# Mutating a minibinder against a Pseudomonas chemotaxis protein

Target, a Pseudomonas chemotaxis protein or possibly one domain of it: MKVSLSVAGLARSNESEKNSDIGESDLSATIRQLLKLIRELKAQLAEKMAELQALMAQQGLDAETRQMRAQALQTEVGSLSGALSSANAQLVKVIREEGLSAEQSASIASLM

Starting minibinder, 84 residues: SEADDALFFSPEEFQRLQKQLSAHIIIYVAERIDSKDDRKRRAERVVDAVPSALGIDDDPKIRRLENYVNRQFERYERVIRSVD

The two are predicted to dock like this:
Amino acid sequence: MKVSLSVAGLARSNESEKNSDIGESDLSATIRQLLKLIRELKAQLAEKMAELQALMAQQGLDAETRQMRAQALQTEVGSLSGALSSANAQLVKVIREEGLSAEQSASIASLM
Amino acid sequence: SEADDALFFSPEEFQRLQKQLSAHIIIYVAERIDSKDDRKRRAERVVDAVPSALGIDDDPKIRRLENYVNRQFERYERVIRSVD
């Protein structure tokens, strides 16, 4: 079996540095995983909403192309918004199941 | 639909809305409000306060915002009941 370092391995390392505050927290692995997911979903959602806003403001784009690209972005926004809503609800569930203290829950909110 | 709700707001408004929801998750879980009626009363106060907190004074946006926030708290209530 051959083991090689890859660009994916480097990207995973950079992601861990980006989320180092979550990784260093005293929270469970499940909660840390959810917080990372929520951050990523928020970032992707903001990006897609901004892309749609820029598309609607773009000059010189024919109406057919604008409609087609807008439809694709709207689909992505809906999917991301739904995933974010589900992830938030899952976080509420896990916090309730684990019985975290008020201080642990406040720590979670600061990391969101 | 989820897309319709998200697209009703500007990206900046929706980002601030998500910050408000994050803070109110704390209220639900950090205060450990066990009574369903007490959680509902707390959620209603949050829903009433959110438009002002976001600086939104346009009636269609206020109604849409309140409906979106209410749906989120209904989701949270369902998951809490599934645990309890």

The site is mostly helical. Binder helix 1 and the start of helix 2 cover a hydrophobic patch formed by target Leu45, Met49, Leu52 and Val77. The rest of helix 2, together with helix 4, meets the surface around target Val92, bordered by the target's charged Lys93, Arg96 and Glu97.

All structures and outcomes here come from computation, not from binding measurements. Each candidate is compared with the reference, the best design so far, and mutations are always in the binder.

## Candidate 1

The binder takes arginine in place of Glu2, tryptophan in place of Phe9, glutamine in place of Phe14 and alanine in place of Arg32. Glu2 hydrogen-bonds to target Ser81 and Phe14 rests against target Leu45 and Met49, while the other two only graze the target. The modelled interface deteriorates sharply, and no reliable pose emerges. Losing the Phe14 ring from the hydrophobic patch is one plausible cause.

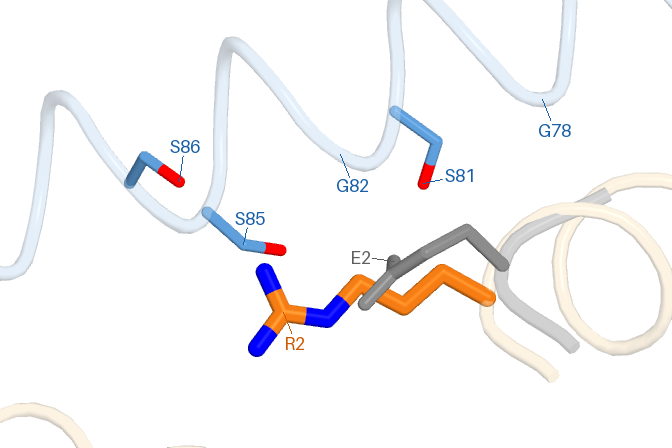
Arginine (orange) in place of Glu2 (gray), overlaid on the earlier pose near target Gly78, Ser81 and Gly82 (blue). Only one of the repeated predictions is pictured each time, with dashes for its possible hydrogen bonds; a bond that most other predictions lack is treated as absent in the text.

## Candidate 2

This candidate has lysine in place of Tyr28, histidine in place of Tyr76, threonine in place of Ser82 and leucine in place of Asp84. Tyr76 covers target Asn88, Ala89 and Val92, Asp84 forms a salt bridge with target Arg96, and the others make little contact. The set is predicted to diminish binding greatly. The binder cannot be placed with confidence, so weakened anchoring of helix 4 is only a guess.

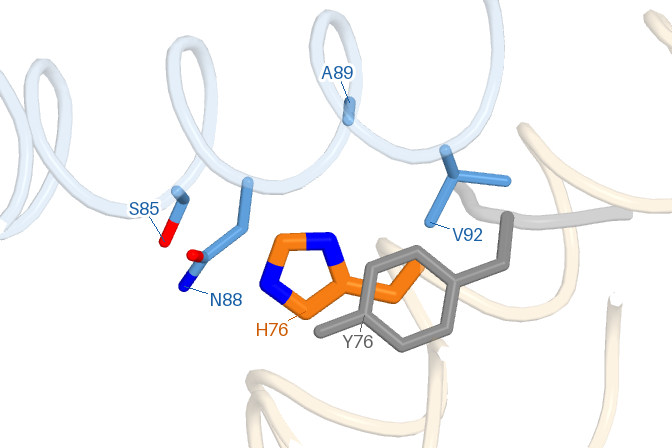
Histidine in place of Tyr76, with target Asn88, Ala89 and Val92.

## Candidate 3

Methionine goes in place of Gln15, which has no stable target contact, and lysine in place of Ile33, which brushes target Arg96. The pair is expected to enhance affinity, and this becomes the reference. Met15 lies against target Lys42, Leu45 and Ala46, Lys33 finds no steady partner, and binder Arg32 gains contact with target Gly99. Methionine's flexible, nonpolar chain probably extends the hydrophobic contact beside binder Phe14, although neither mutation is tested alone.

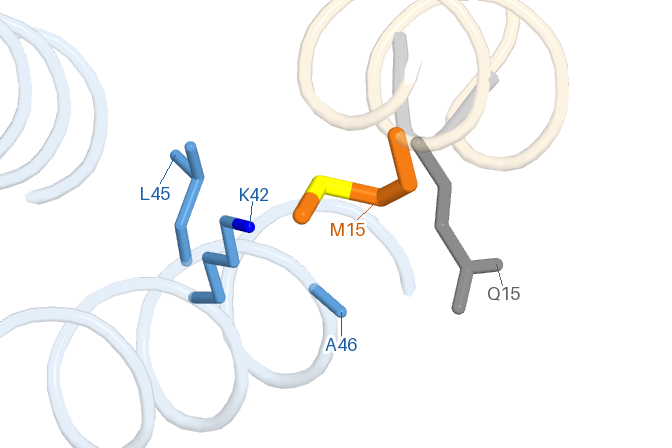
Methionine in place of Gln15, with target Lys42, Leu45 and Ala46.

## Candidate 4

The mutations are glycine in place of Ser22 and leucine in place of Val83. Ser22 hydrogen-bonds to target Lys42 and touches target Met112; Val83 meets target Lys93, Arg96 and Glu97. Predicted binding is essentially unchanged, and the reference stays. Leu83 keeps the same partners, Gly22 only skims Met112, and binder Asp84 loses its salt bridge. Neither polar link appears essential.

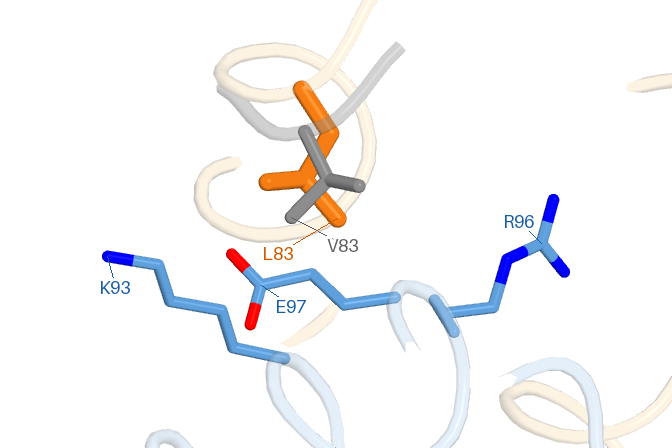
Leucine in place of Val83, with target Lys93, Arg96 and Glu97.

## Candidate 5

Leucine stands in place of Ile27, which has no steady partner, and proline in place of Arg32, which hydrogen-bonds to the backbone of target Arg96 and touches target Gly99. The modelled interface holds level, so neither is kept. Pro32 only grazes Arg96, while binder Ile26 picks up target Met112. The arginine's contacts seem dispensable or easily offset.

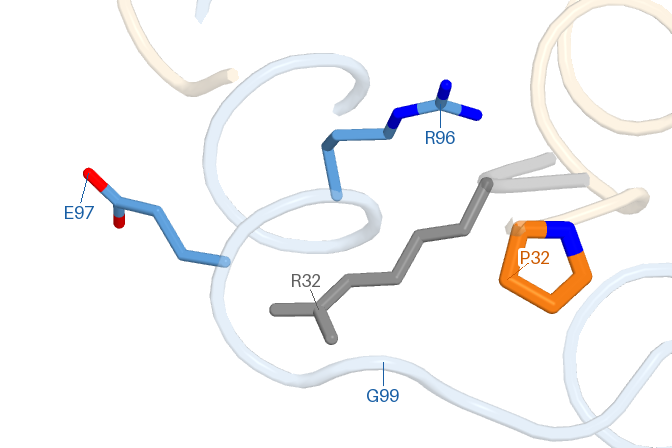
Proline in place of Arg32, with target Arg96, Glu97 and Gly99.

## Candidate 6

Two positions without stable contacts receive aromatic rings: tryptophan in place of Ile27 and tyrosine in place of Ala30. Expected affinity is about the same, and the reference stands. Tyr30 reaches target Ala102 and Ser105, whereas Trp27 finds no lasting partner. Added contact at this rim apparently counts for little.

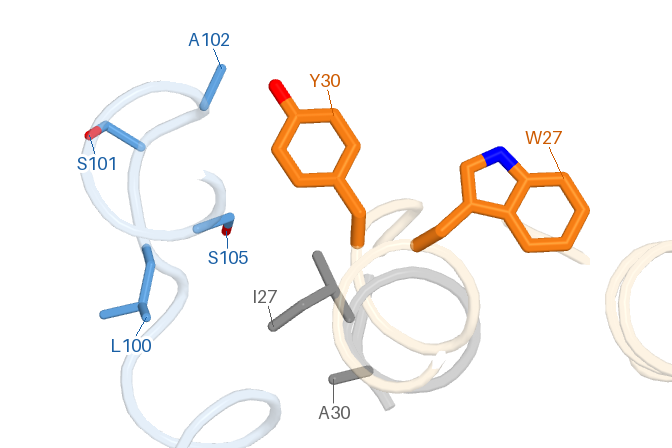
Tyrosine in place of Ala30 and tryptophan in place of Ile27, with the old binder overlaid on the new pose near target Ala102 and Ser105.

## Candidate 7

Tryptophan goes in place of Ser22, the partner of target Lys42 and Met112, and glutamine in place of the unengaged Ile27. Predicted binding hardly moves, and neither is retained. Trp22 lies on target Asn88, Ala89 and Val92, while binder Tyr76 loses Asn88 and binder Ile26 gains target Ile95 and Met112. The large ring may simply redistribute contact over surface already covered.

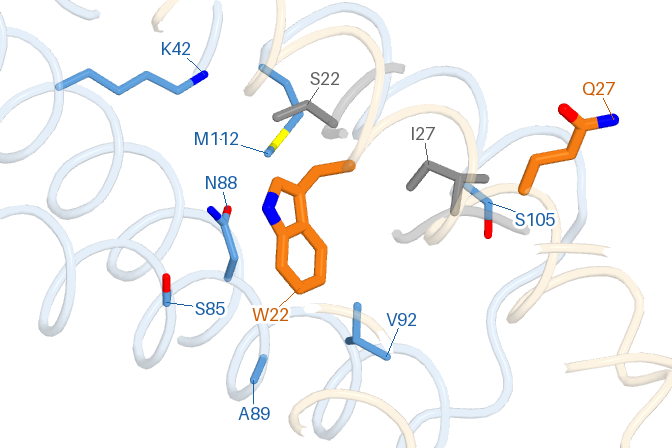
Tryptophan in place of Ser22 and glutamine in place of Ile27, with target Lys42, Asn88, Val92 and Met112.

## Candidate 8

This set puts lysine in place of Phe14, glutamate in place of Met15, lysine in place of Arg75 and alanine in place of Val83. Phe14 and Met15 cover the patch around target Leu45, Arg75 touches target Ala89, and Val83 meets the target's charged border. The mutations are expected to reduce affinity severely, and the pose is uncertain. Putting two charges against nonpolar surface is a likely cost.

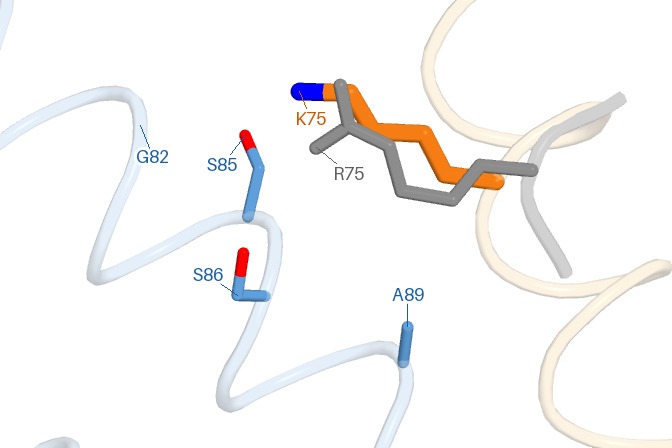
Lysine in place of Arg75, overlaid on the earlier pose near target Ser85 and Ala89.

## Candidate 9

Glycine comes in place of Tyr68, which skims target Ser81 and Ser85, and leucine in place of Arg75, which touches target Ala89. The modelled interface deteriorates markedly, leaving no dependable pose. Such light contacts do not explain the drop; glycine may destabilize helix 4 by making its backbone more flexible.

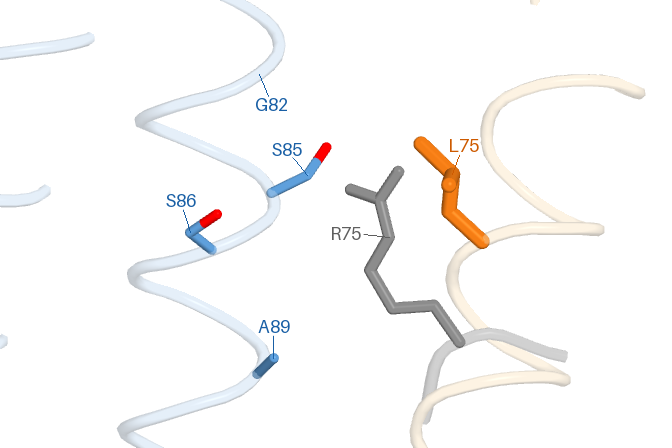
Leucine in place of Arg75, with target Ser85 and Ala89.

## Candidate 10

The binder carries glycine in place of Ala6, valine in place of Phe14, alanine in place of Val29 and methionine in place of Ile80. Ala6 makes only glancing contact, Phe14 covers target Leu45 and Met49, and Val29 and Ile80 share target Val92. Together they are predicted to diminish binding greatly, with no trustworthy pose. Valine may be too short to replace the ring, and glycine may loosen helix 1.

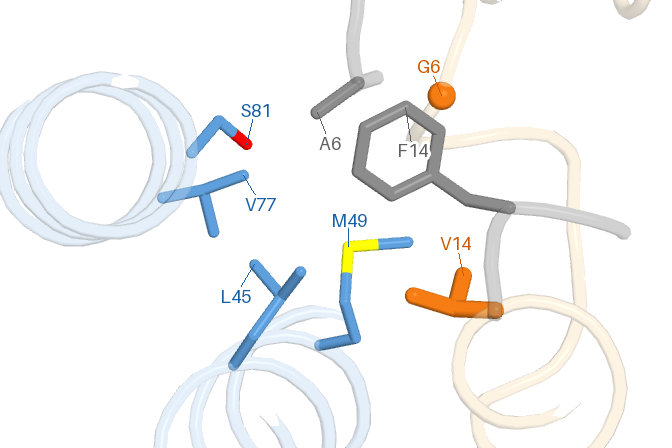
Valine in place of Phe14 and glycine in place of Ala6, with target Leu45, Met49, Val77 and Ser81.

## Candidate 11

Here alanine is in place of the unengaged Ile27, serine in place of Glu31, threonine in place of Val79 and glutamine in place of Asp84. Target Arg96 has a backbone hydrogen bond with Glu31 and a salt bridge with Asp84, while Val79 touches target Lys93. The modelled interface deteriorates. Thr79 meets target Ala89 and Lys93, but Ser31 only brushes Arg96 and Gln84 disengages. Losing both links to Arg96 may matter, since candidate 4 tolerates losing the salt bridge.

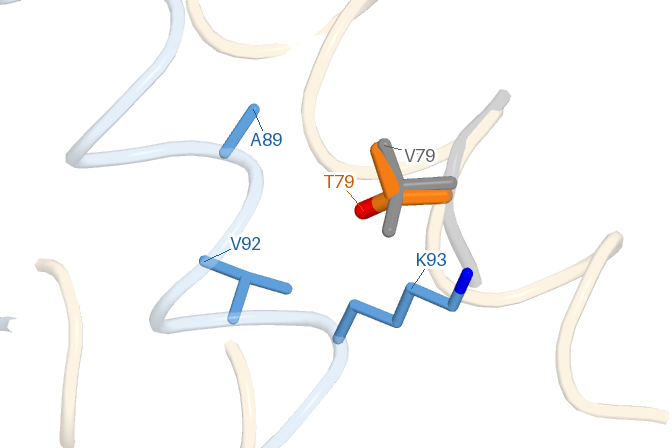
Threonine in place of Val79, with target Ala89, Val92 and Lys93.

## Candidate 12

Phenylalanine goes in place of Leu7, which sits against target Leu52, Gln74 and Val77, and threonine in place of the unengaged Ile27. Expected affinity stays level, and the reference is unchanged. Phe7 keeps Leu52 and Gln74 but loses Val77, suggesting that extra bulk fits no better here.

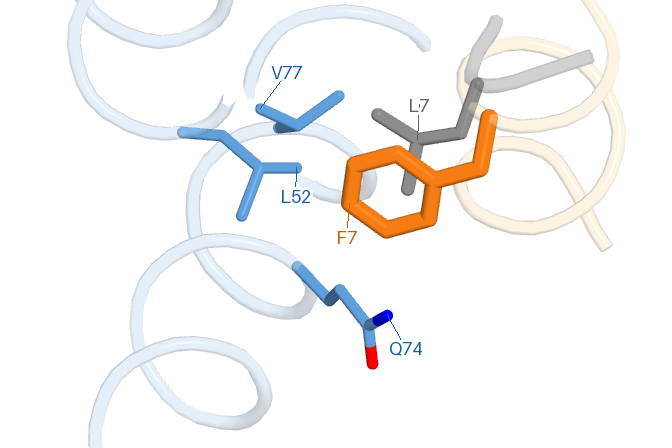
Phenylalanine in place of Leu7, with target Leu52, Gln74 and Val77.

## Candidate 13

The mutations are aspartate in place of Glu2, glycine in place of Arg32, isoleucine in place of Arg75 and alanine in place of Tyr76. On the target, Glu2 engages Gly78, Ser81 and Gly82, Arg32 meets Arg96 and Gly99, Arg75 touches Ala89, and Tyr76 covers Asn88, Ala89 and Val92. This candidate is expected to reduce affinity. Gly32 makes a backbone hydrogen bond to Arg96, but the other three make only faint contact, probably because their shorter side chains lack reach.

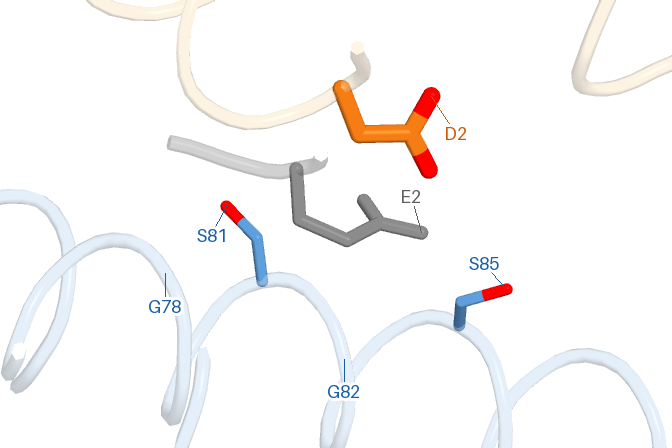
Aspartate in place of Glu2, with target Gly78, Ser81, Gly82 and Ser85.

## Candidate 14

Aspartate again stands in place of Glu2, with alanine in place of Pro11, glutamine in place of Met15 and lysine in place of Arg39. Glu2 bonds to target Ser81, Pro11 meets target Met49 and Gln53, Met15 covers target Lys42, Leu45 and Ala46, and Arg39 lies near the like-charged target Arg96. The modelled interface deteriorates steeply. Asp2 keeps the hydrogen bond, but Ala11 retains only Met49, Gln15 only Ala46, and Lys39 has no steady partner. Thinner coverage of the hydrophobic patch likely outweighs any relief from repulsion.

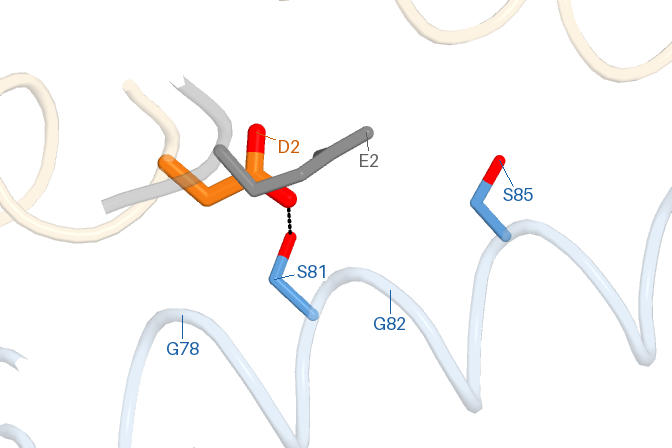
Aspartate in place of Glu2, beside target Gly78, Ser81 and Gly82.

## Candidate 15

Leucine is in place of the unengaged Ile27, and arginine in place of Tyr76, which covers target Asn88, Ala89 and Val92. The pair is predicted to diminish binding substantially. Leu27 reaches target Ala109, while Arg76 keeps only Val92. Since candidate 5 tolerates Leu27, arginine is the likelier cause: a flexible cation is probably a poor substitute for a flat ring near target Lys93 and Arg96.

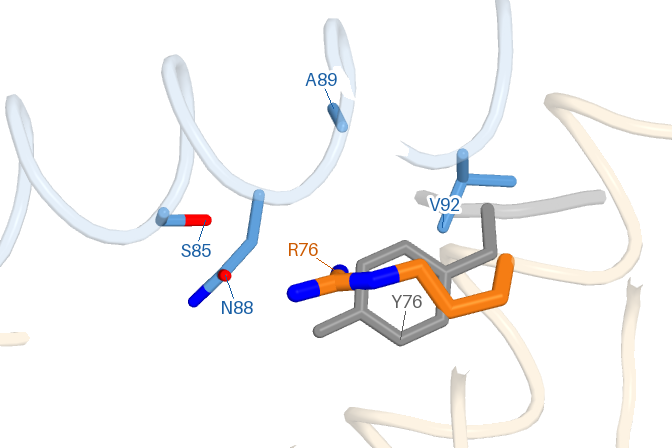
Arginine in place of Tyr76, with target Asn88, Ala89 and Val92.

## Candidate 16

This candidate has methionine in place of Leu7, aspartate in place of Ser22, isoleucine in place of the unengaged Ala30 and methionine in place of Ile80. On the target, Leu7 touches Leu52, Gln74 and Val77, Ser22 bonds to Lys42, and Ile80 meets Val92 and Arg96. The modelled interface deteriorates badly, and the pose shifts. Asp22 forms a salt bridge with Lys42 and Ile30 reaches target Ala109, but Met7 loses Val77 and Met80 loses Val92. The new contacts apparently cannot make up for disturbed hydrophobic packing.

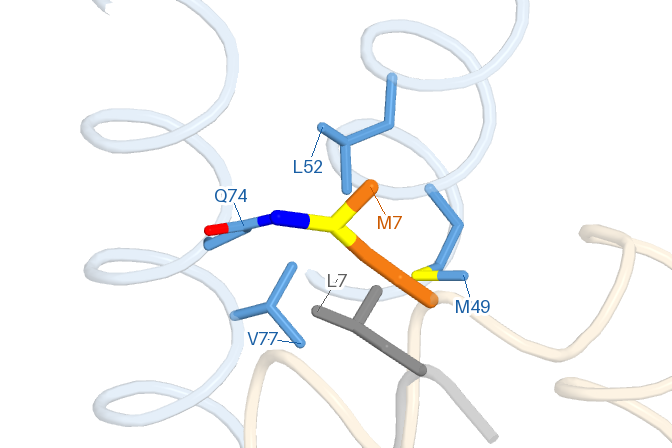
Methionine in place of Leu7, with target Leu52, Gln74 and Val77.

## Candidate 17

The binder takes valine in place of Pro11, leucine in place of Ile25, alanine in place of Val29 and leucine in place of Ile80. In the reference, Pro11 meets target Met49 and Gln53, Ile25 has no stable contact, and Val29 and Ile80 touch target Val92. The set is predicted to boost binding and becomes the reference.

Val11 now rests on target Ala46 and Met49, and Leu25 on target Asn88, Leu91 and Val92. Ala29 touches target Val92 and Ile95 and makes a backbone hydrogen bond to target Arg96, while Leu80 preserves contact with Val92 and Arg96. Reshaping these side chains while keeping them nonpolar probably gives a closer fit, though no single mutation can take the credit.

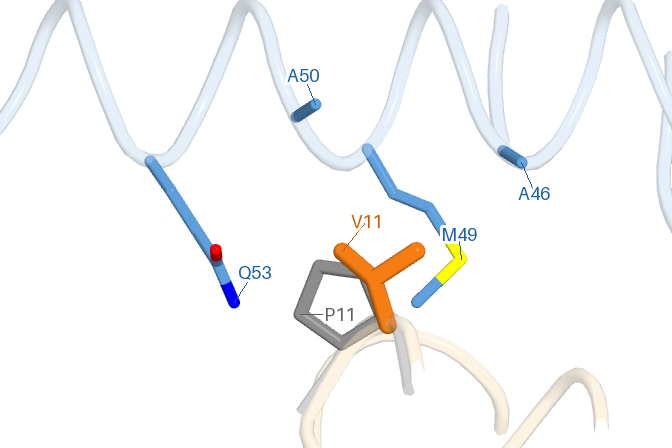
Valine in place of Pro11, with target Ala46, Met49 and Gln53.

## Candidate 18

Arginine goes in place of both Ser22 and Tyr28, valine in place of Arg39 and methionine in place of Gln72. Ser22 and Gln72 hydrogen-bond to target Lys42 and Ser85 respectively, and the other two lie near target Arg96. The mutations are expected to reduce affinity sharply, and no convincing pose results. The new arginines may be repelled by Lys42 and Arg96.

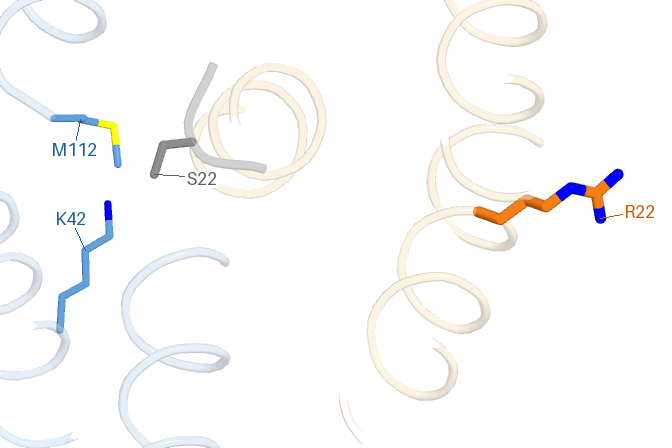
Arginine in place of Ser22, overlaid on the earlier pose near target Lys42 and Met112.

## Candidate 19

Leucine comes in place of Gln18, which touches target Leu84, and glycine in place of Arg32, now near the like-charged target Arg96. The modelled interface deteriorates greatly, with the binder's position unresolved. The earlier contacts do not explain this, since both mutations look chemically reasonable.

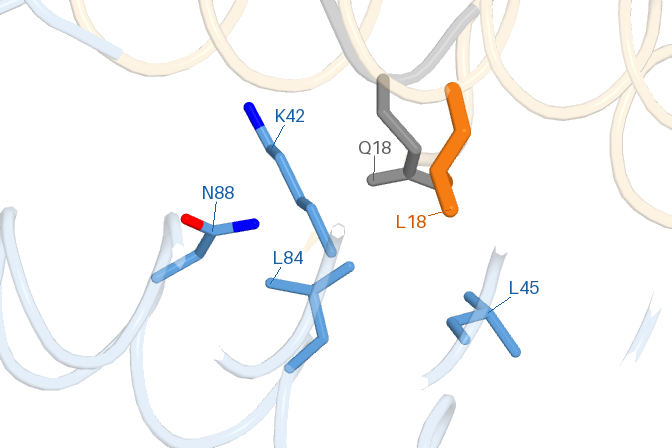
Leucine in place of Gln18, with target Lys42, Leu45, Leu84 and Asn88.

## The final design and what the target wants

Candidate 17 is the best overall: SEADDALFFSVEEFMRLQKQLSAHLIIYAAERKDSKDDRKRRAERVVDAVPSALGIDDDPKIRRLENYVNRQFERYERVLRSVD

It carries Met15 and Lys33 from candidate 3, plus Val11, Leu25, Ala29 and Leu80. The modelled interface improves greatly over the start and is predicted with confidence.

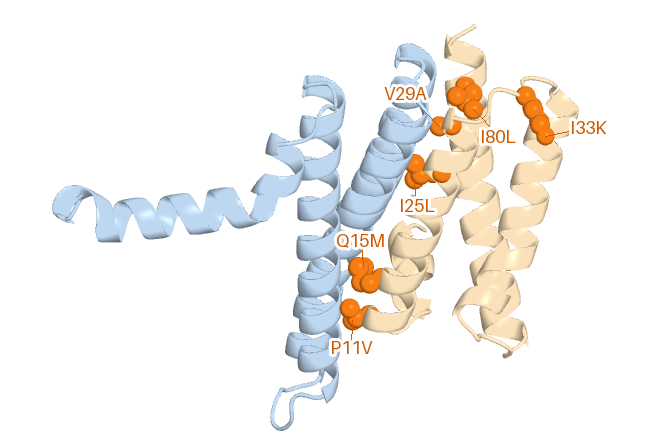
The final complex, with the target pale blue, the binder pale orange and side chains that differ from the start as orange spheres.

The predictions favor close nonpolar packing in two regions. Binder Leu7, Val11, Phe14 and Met15 cover the patch around target Leu45, Met49 and Val77. Binder Leu25, Ile26, a small Ala29, an aromatic Tyr76, Val79 and Leu80 cover the surface around target Val92 and Ile95, with Val83 at the charged border. Polar binder residues supply hydrogen bonds: Glu2 to target Ser81, and Gln72 and Arg75 to target Ser85.

Binder position 27 tolerates varied side chains, and position 22 accepts glycine or tryptophan without predicted gain. With the caution that all mutations come in groups, the predictions disfavor charges at binder positions 14, 15 and 22, loss of the rings at 14 and 76, glycine at 6 or 68, and giving up several polar links to target Arg96 at once.